Fitting a minibinder around a tyrosine on a DUF192 protein

A tyrosine sits on a short helix of this DUF192 domain-containing protein from Gilvibacter, with an acidic residue on either side and more on the strands nearby. That patch is the site for a 63-residue helical minibinder. Everything said here about structure and binding comes from computational prediction, and none of it has been measured.

The target sequence: MRRIIYCGFTLALLLSSCKDTSDANKSVTTTEISFTKEGDLTIVKPDSIGSIQIDIEVADNDYERQTGLMYRNSMEEKQGMLFIMDEERQQAFYMKNTRFPLDIIYVGSDQKVVSIQKNAQPLNTSSLPSGAPAKYVLELNGGLTDKWNIKPGDSLSWQIQ

The starting binder: DDELFADPRIANNPDMRKFIESKRDLKAAGELTLDDLMELAAYMRQNGFTEQDIRKNIKLFLQ

Here is the predicted structure of the unmutated complex.
């Protein structure tokens, strides 16, 4: 008999006392959510050959970190979301209410990539852990880490507007 | 003088103003939770605010 170990949500603060009326709370936003550029981010290789520049939104409060890219239908190739976490620790993200595939890039406080969850599938509520302490998380369209050859040890730098 | 209450959709809605003030009281007491932020966002969404408006207003609320 196998025991399945469930990873807890590091971003998901638990429902402490909610009794949800499921029919009243099933509605998702019906309005298209467009990308709003809040900064620039550059992905830099250790050998300094090539760089990739993208536009970012920034999730740096509890609401934004919880919602992330949820309920969005798409994102442009040169767009991403940077999550700034409260603490450097093991992180775990999920694809709850997320409608397109993502590459989830976990980044240490030294701004270097520590691990990548590739092609996280839409609507999958399974935990996708960092496997190592992370302070930042960058979400890109699924497949881009392969296309751009993003690997652990690559560096991120950004400027918030 | 409150940037959040400068929005006419908030300024002209006494029930929404009361709701926001109650959440501000929780924040001032150190008792504001993620669920409170999700409720605030849901209330704005039900009143026709876009998600971009909601993100902006949450940032203003948290200042």
């Amino acid at each position: 008999m196998r025991r399945i170990i469930y990873c807890g949500f590091t971003l998901a603060l638990l429902l402490s006392s909610c009794k949800d009326t499921s029919d009243a709370n099933k509605s998702v936003t019906t309005t298209e959510i467009s990308f709003t550029k809040e900064g620039d981010l550059t992905i830099v290789k250790p050998d300094s050959i090539g760089s990739i520049q993208i536009d970012i939104e920034v999730a740096d409060n509890d609401y934004e970190r919880q919602t992330g890219l949820m309920y969005r239908n798409s994102m442009e190739e040169k767009q991403g979301m940077l999550f700034i976490m409260d603490e450097e620790r093991q992180q775990a993200f999920y694809m709850k209410n997320t409608r397109f595939p993502l590459d989830i890039i976990y980044v240490g406080s030294d701004q270097k990539v520590v691990s990548i969850q590739k092609n996280a599938q839409p609507l999958n509520t399974s935990s996708l852990p960092s496997g190592a302490p992370a302070k930042y998380v960058l979400e890109l369209n699924g497949g881009l880490t392969d296309k751009w050859n993003i690997k652990p040890g690559d560096s991120l730098s950004w400027q918030i507007q | 003088d409150d940037e959040l209450f400068a929005d006419p959709r908030i300024a002209n809605n006494p029930d929404m103003r009361k709701f926001i003030e109650s959440k501000r009281d929780l924040k001032a007491a150190g008792e504001l939770t993620l669920d409170d932020l999700m409720e605030l966002a849901a209330y704005m969404r039900q009143n026709g605010f876009t998600e971009q408006d909601i993100r902006k207003n949450i940032k203003l609320f948290l200042q």

The tyrosine is the target's Y63, and the binder meets it with its third and fourth helices. Each variant makes substitutions in the best design so far and is compared with it. The substitutions carry forward only if the prediction improves.

Problem: The binder's L34, on helix 3, rests against target L13, D62 and Q66. Its R55, on helix 4, forms salt bridges with target E38, E57 and E64 and a hydrogen bond to the V58 backbone. Are L34→I and R55→N predicted to weaken the interaction?

Solution: Yes, greatly, and the variant cannot be placed reliably on the target. Asparagine is short and neutral, so it probably cannot serve the acidic cluster, though the branched isoleucine may share the blame.

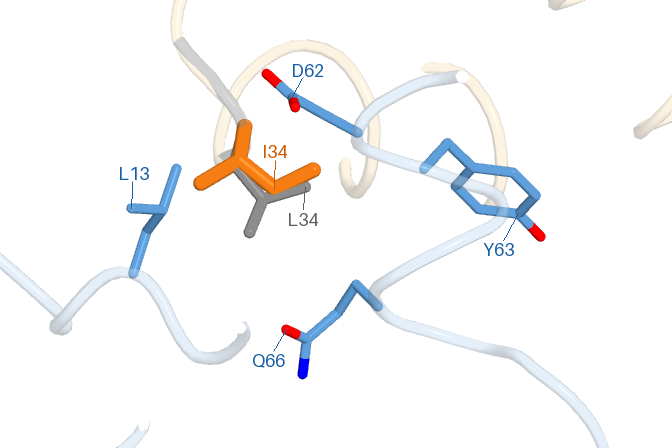
L34→I near target L13, D62, Y63 and Q66, with the old side chain gray, the new one orange and target residues blue. Only one of the repeated predictions is pictured each time, with dashes for its possible hydrogen bonds; the text follows the consensus of the predictions, so the two can differ.

Problem: On binder helix 4, E51 touches target I33 and hydrogen-bonds to Y63, I58 leans on Y63, and K59 pairs with target E38 and E64. Should we expect E51→D, I58→V and K59→E to keep, gain or lose binding?

Solution: They are likely to lose a great deal, and no dependable complex emerges. E59 would face carboxylates with a negative charge of its own, while the other two substitutions shorten side chains that reach the tyrosine.

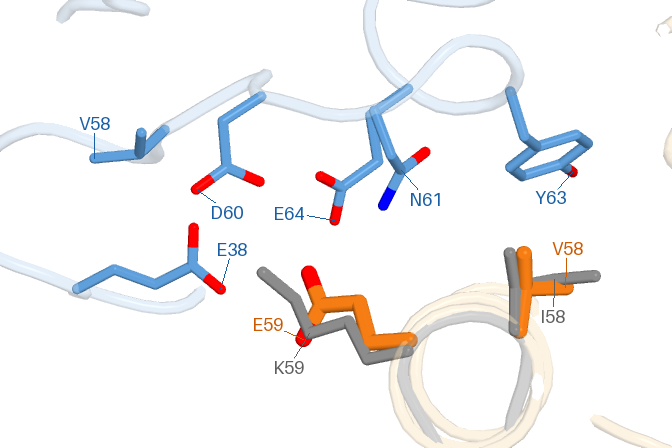
K59→E and I58→V near target E38, Y63 and E64.

Problem: The binder's D35 has no steady partner, L37 lies against target Y63, and K59 bridges target E38 and E64. Do D35→E, L37→V and K59→A sacrifice predicted binding strength?

Solution: Yes, strength is sacrificed. The binder shifts and its Q52 loses a hydrogen bond to target T36. E35 stays unengaged, V37 still meets the tyrosine, and A59 only grazes target N61. Losing the lysine's salt bridges is the likeliest cause.

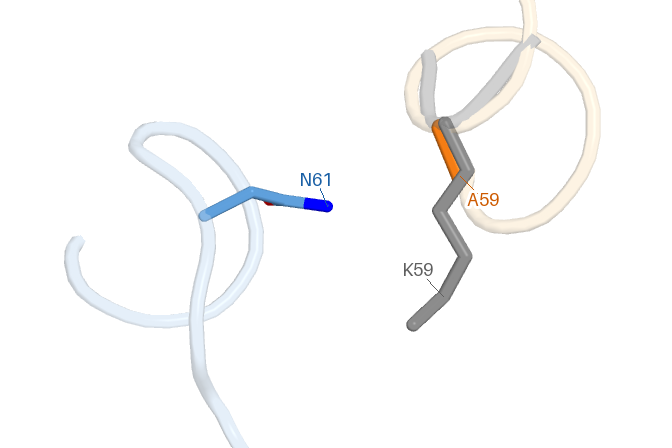
K59→A beside target N61.

Problem: The binder's loop residue T50 brushes target T31. On helix 4, Q52 hydrogen-bonds to target S34 and T36, and I54 sits against Y63. Do T50→V, Q52→R and I54→E favor binding in the model or disfavor it?

Solution: They strongly disfavor it, leaving the binder's position uncertain. Arginine may be too long for the glutamine's hydrogen bonds, and glutamate puts a charge where a hydrocarbon met the ring.

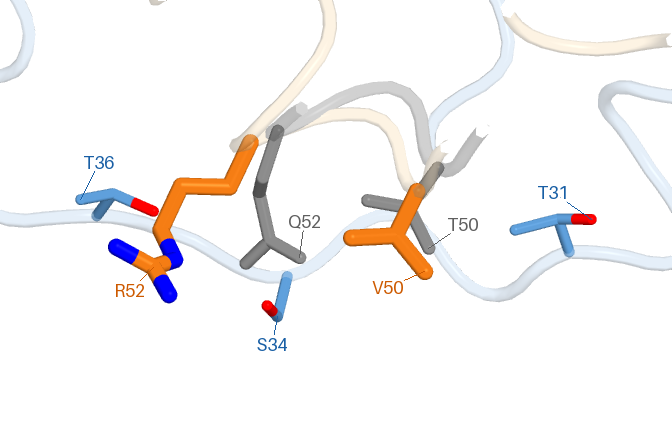
Q52→R and T50→V near target T31, S34 and T36.

Problem: The binder's L34 touches target L13, D62 and Q66, A41 lies against target Y63, and R55 engages the target's glutamates. Do L34→M, A41→L and R55→K weaken the modelled interaction?

Solution: Yes, severely, with no trustworthy binding mode. Lysine keeps the charge but lacks arginine's broad guanidinium group, which can hold several partners at once. Leucine at 41 could also crowd the tyrosine.

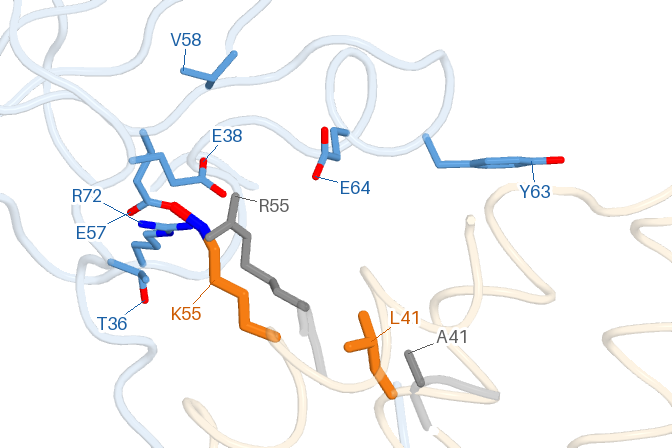
R55→K and A41→L near target E38, E57, Y63 and E64.

Problem: The binder's Q46, on helix 3, makes no lasting contact, while E51 touches target I33 and hydrogen-bonds to Y63. Is the variant with Q46→E and E51→L expected to keep, gain or lose binding?

Solution: It is likely to gain a great deal, and it becomes the best design so far. The binder shifts, L51 nestles against target E32, I33 and Y71, and binder Q52 now touches I33 too. The hydrogen bonds from binder positions 45 and 51 to Y63 are gone, and E46 contacts nothing steadily. Leucine plausibly suits the greasy surface of I33 and Y71 better than a carboxylate, which is costly to bury and is repelled by E32.

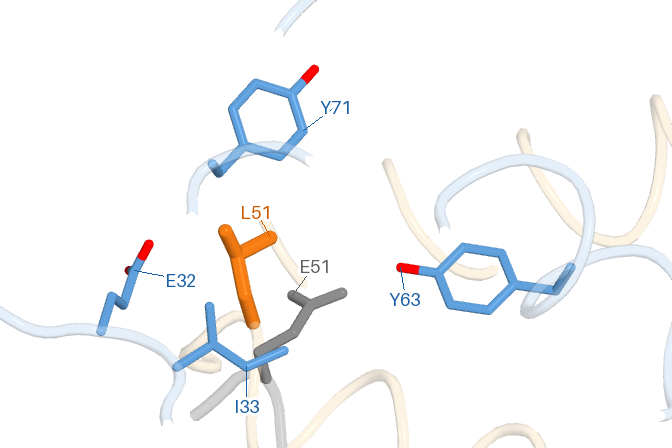
E51→L among target E32, I33, Y63 and Y71.

Problem: The binder's L34 now touches target D62 and Q66, L51 meets target E32, I33 and Y71, and I58 rests on Y63. Do L34→F, L51→Y and I58→Y sacrifice computed binding strength?

Solution: Yes, heavily, and the prediction cannot settle on a complex. The aromatic rings may simply be too bulky for spaces that fit leucine and isoleucine.

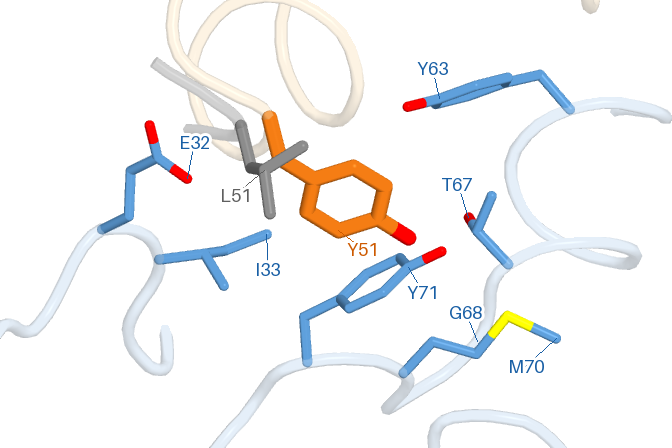
L51→Y near target E32, I33, Y63 and Y71.

Problem: The binder's L37 lies against target Y63, its L62 on helix 4 touches target N61, and its terminal Q63 has no steady partner. Are L37→S, L62→N and Q63→R predicted to favor binding or disfavor it?

Solution: They favor it, and all three join the best design so far. S37 only skims target D62 and Y63, N62 still touches target N61, and R63 stays free. The binder shifts, and its K59 lies closer against target E38. Polar residues may suit this polar rim, but the contacts do not clearly explain the gain.

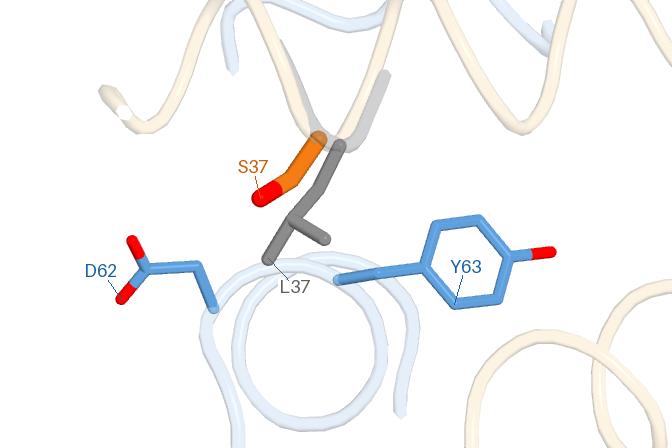
L37→S beside target D62 and Y63.

Problem: On binder helix 3, M38 touches target F9, Y63 and Q66, while A42 has no steady contact. R55 holds the target's glutamates and now also meets its I33. Are M38→E, A42→G and R55→D expected to weaken the interaction?

Solution: Yes, drastically, and no credible placement remains. Aspartate should be repelled by the acidic cluster, glutamate is a poor match for aromatic neighbors, and glycine may loosen the helix.

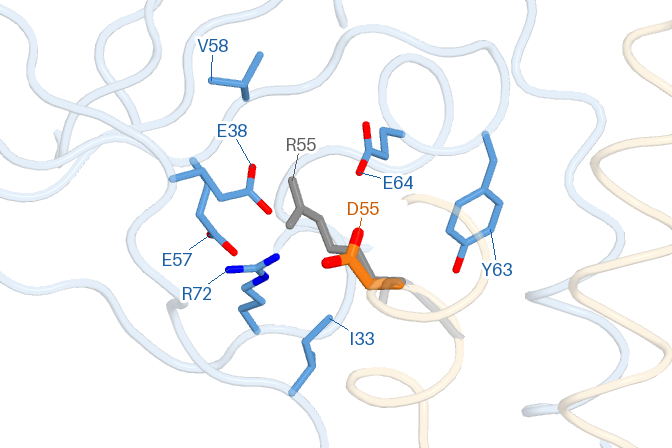
R55→D near target E38, E57, E64 and R72.

Problem: The binder's L34 touches target D62 and Q66, and R45 on helix 3 now forms a salt bridge with target E32. Q52 meets target I33 and hydrogen-bonds to S34 and T36. Will L34→K, R45→N and Q52→H keep, gain or lose predicted binding?

Solution: They are likely to lose it. In a shifted complex, K34 touches only target D62, N45 has no steady partner, and H52 keeps I33 without the hydrogen bonds. Binder R55 also leaves I33. The missing polar links to this target loop probably matter.

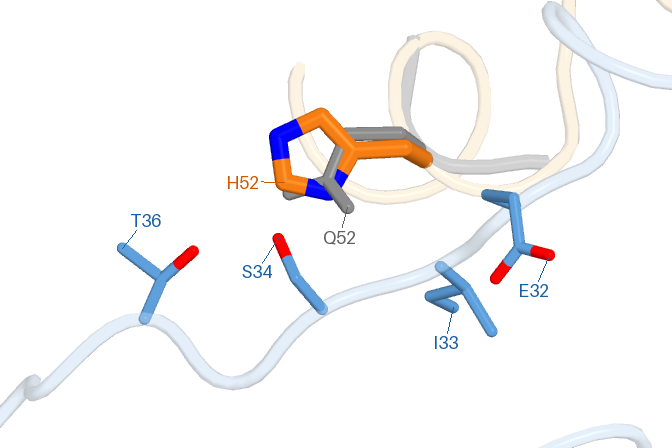
Q52→H near target E32, I33, S34 and T36.

Problem: The binder's R55 bridges target E38, E57 and E64, and its N62 touches target N61. Do R55→S and N62→S sacrifice strength in the model?

Solution: Yes, a great deal, and the binder finds no reliable seat. Position 62 has already accepted both leucine and asparagine, so suspicion falls mainly on the loss of arginine's reach and charge.

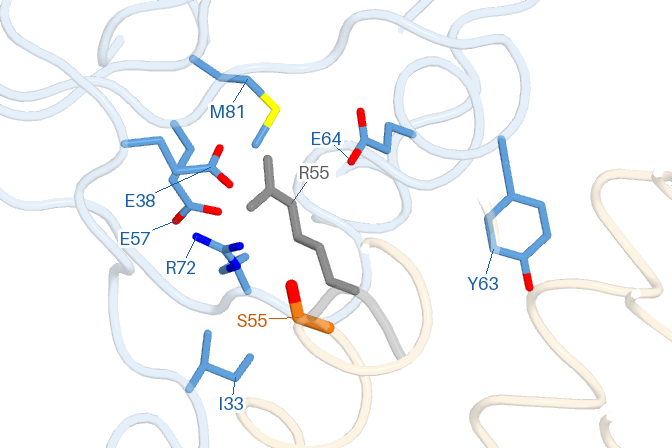
R55→S near target E38, E57 and E64.

Problem: The binder's E46 has no steady contact, Q52 hydrogen-bonds to target S34 and T36, and R55 pairs with the target's glutamates. Do E46→D, Q52→E and R55→F favor or disfavor computed binding?

Solution: They disfavor it sharply, with no convincing complex. Phenylalanine cannot form salt bridges, and glutamate copies glutamine's shape without its hydrogen-bond donor. Either could be enough.

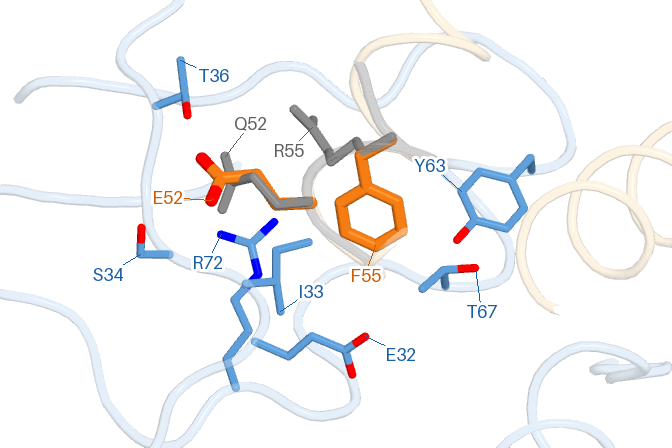
R55→F and Q52→E near target I33, S34, T36 and R72.

Problem: The binder's R45 pairs with target E32. L51 sits against target E32, I33 and Y71, and its backbone hydrogen-bonds to E32. K59 bridges target E38 and E64 and bonds to the V58 backbone. Do R45→T, L51→Q and K59→H weaken the predicted interaction?

Solution: Yes, by a wide margin, and the docking becomes uncertain. Threonine and a mostly neutral histidine would give up salt bridges, while glutamine makes a greasy contact polar.

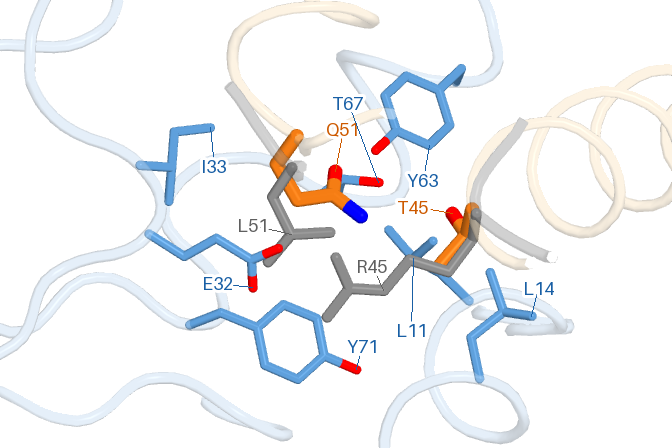
L51→Q and R45→T near target E32, I33 and Y71.

Problem: The binder's N12, on helix 1, has no steady target contact, and L51 rests on target E32, I33 and Y71. What is expected of N12→K with L51→E: keeping, gaining or losing binding?

Solution: Losing it is likely. K12 stays unengaged. The binder shifts, E51 touches target I33 and Y63, and both E51 and binder R45 hydrogen-bond to Y63, as they did at the start. Binder Q52 loses its bonds to target T36 and the S34 backbone, and R55 slips off I33. This near reversal of the earlier substitution suggests that leucine's fit is worth more than hydrogen bonds to the tyrosine.

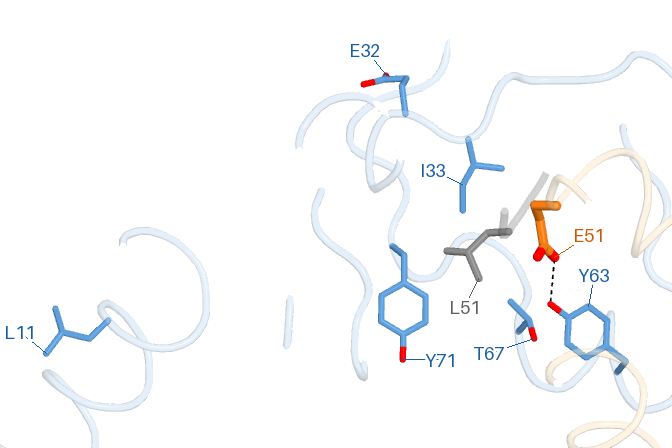
L51→E among target E32, I33, Y63 and Y71.

Problem: The binder's L51 and Q52 both touch target I33, with L51 also reaching E32 and Y71 and Q52 bonding to S34 and T36. Do L51→R and Q52→G sacrifice modelled strength?

Solution: Yes, a large amount, and the binder's location is left in doubt. Arginine brings bulk and charge to a spot that seems to prefer a compact hydrocarbon, and glycine has no side chain to make hydrogen bonds.

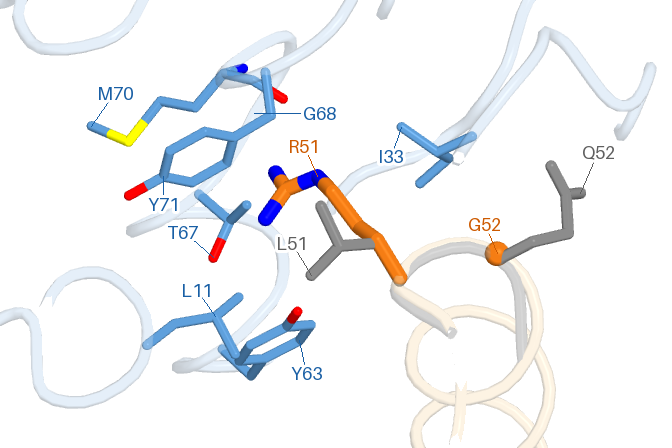
L51→R and Q52→G near target I33, Y63 and Y71.

Problem: The binder's M38 touches target F9, Y63 and Q66, I54 touches Y63, and R55 engages the target's acidic cluster. Are M38→F, I54→F and R55→K expected to favor binding or disfavor it?

Solution: They disfavor it heavily, and no arrangement is reliable. The new rings may crowd the tyrosine. Lysine at 55 again appears in a losing variant, though again alongside larger side chains that could be responsible.

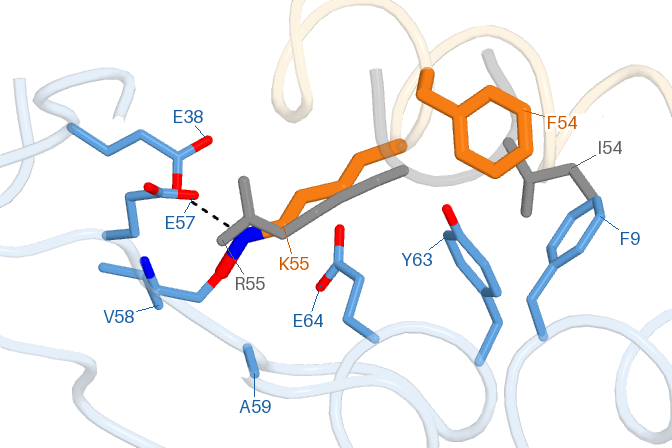
R55→K and I54→F near target E38, E57, Y63 and E64.

Problem: The binder's S37 skims target D62 and Y63, I54 leans on Y63, and N62 touches target N61. Would S37→Y, I54→M and N62→Y weaken the computed interaction?

Solution: Yes, greatly, with no secure fit. Tyrosines at the rim may hold the binder away from the surface, and flexible methionine may support the target's ring less well than isoleucine.

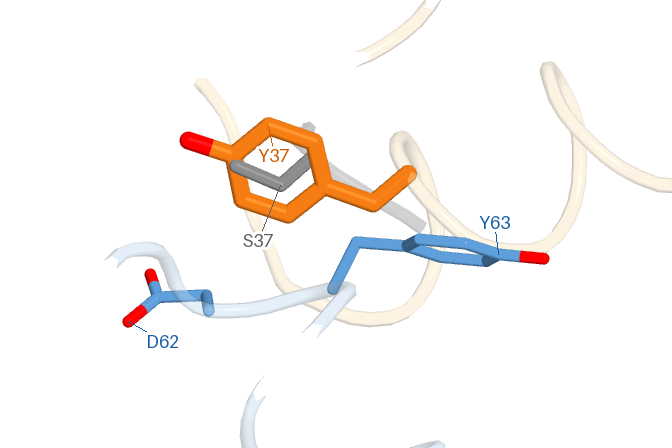
S37→Y beside target D62 and Y63.

Problem: The binder's L34 touches target D62 and Q66, and Q52 meets target I33 while bonding to S34 and T36. Are L34→H and Q52→L predicted to keep, gain or lose binding?

Solution: They are likely to lose a lot, although a complex is still modelled. H34 touches only target D62, and L52 just grazes T36. Binder R55 loses its contact with target I33, and K59 sits less snugly on E38. Leucine is close to glutamine in size, which suggests that position 52 needs the amide's hydrogen bonds.

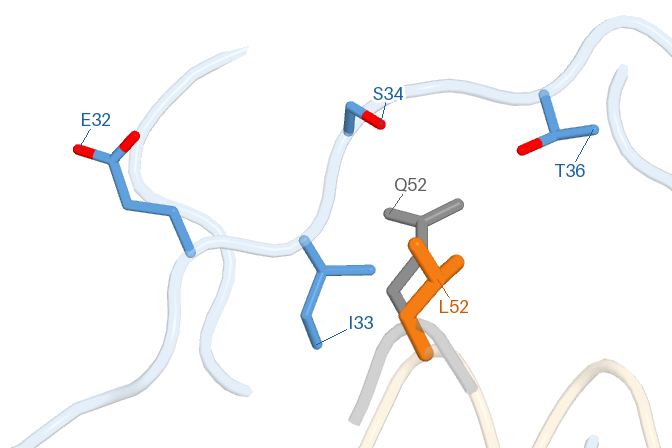
Q52→L near target E32, I33, S34 and T36.

Problem: The binder's E46 has no steady partner, Q52 bonds to target S34 and T36, and K59 bridges target E38 and E64. Do E46→R, Q52→N and K59→I sacrifice predicted strength?

Solution: Yes, substantially, and the complex cannot be modelled with confidence. Asparagine keeps the amide but may fall short of the loop, and isoleucine offers the glutamates no charge.

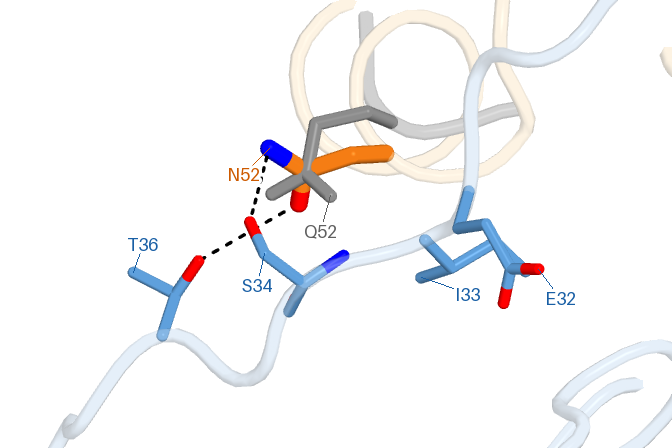
Q52→N near target E32, I33, S34 and T36.

The best design overall carries L37→S, Q46→E, E51→L, L62→N and Q63→R. It is predicted to bind far better than the start, with a confidently modelled interface.

Its sequence: DDELFADPRIANNPDMRKFIESKRDLKAAGELTLDDSMELAAYMRENGFTLQDIRKNIKLFNR

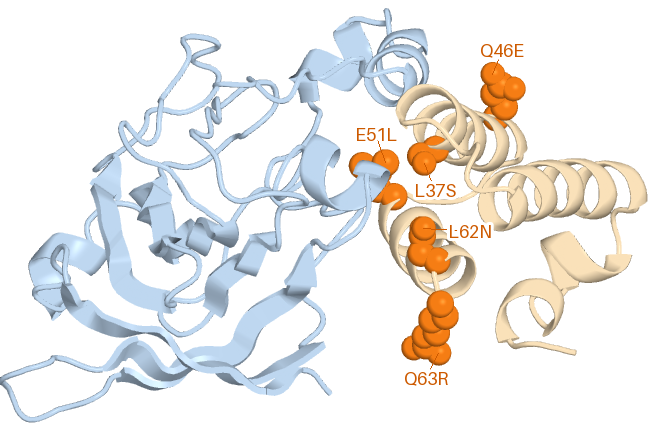
The whole final complex, with the target pale blue, the binder pale orange and side chains that differ from the start as orange spheres.

So what does this target want? The predictions favor modest nonpolar side chains around its Y63, supplied by the binder's M38, A41, I54 and I58, with L34 alongside on target D62 and Q66. They favor leucine at binder position 51, against target I33 and Y71, and glutamine at 52, with the length and amide to bond to target S34 and T36.

They also favor positive charge facing the target's acids: the binder's R55 for E38, E57 and E64, its K59 for E38 and E64, and its R45 for E32. At the rim, small polar residues are accepted at binder positions 37 and 62.

The predictions argue against acidic or neutral replacements for those basic residues, even lysine in place of R55, and against added aromatic bulk or a charge at position 51. Because the substitutions came in groups, these preferences are inferences. The best supported are leucine at 51, glutamine at 52 and arginine at 55.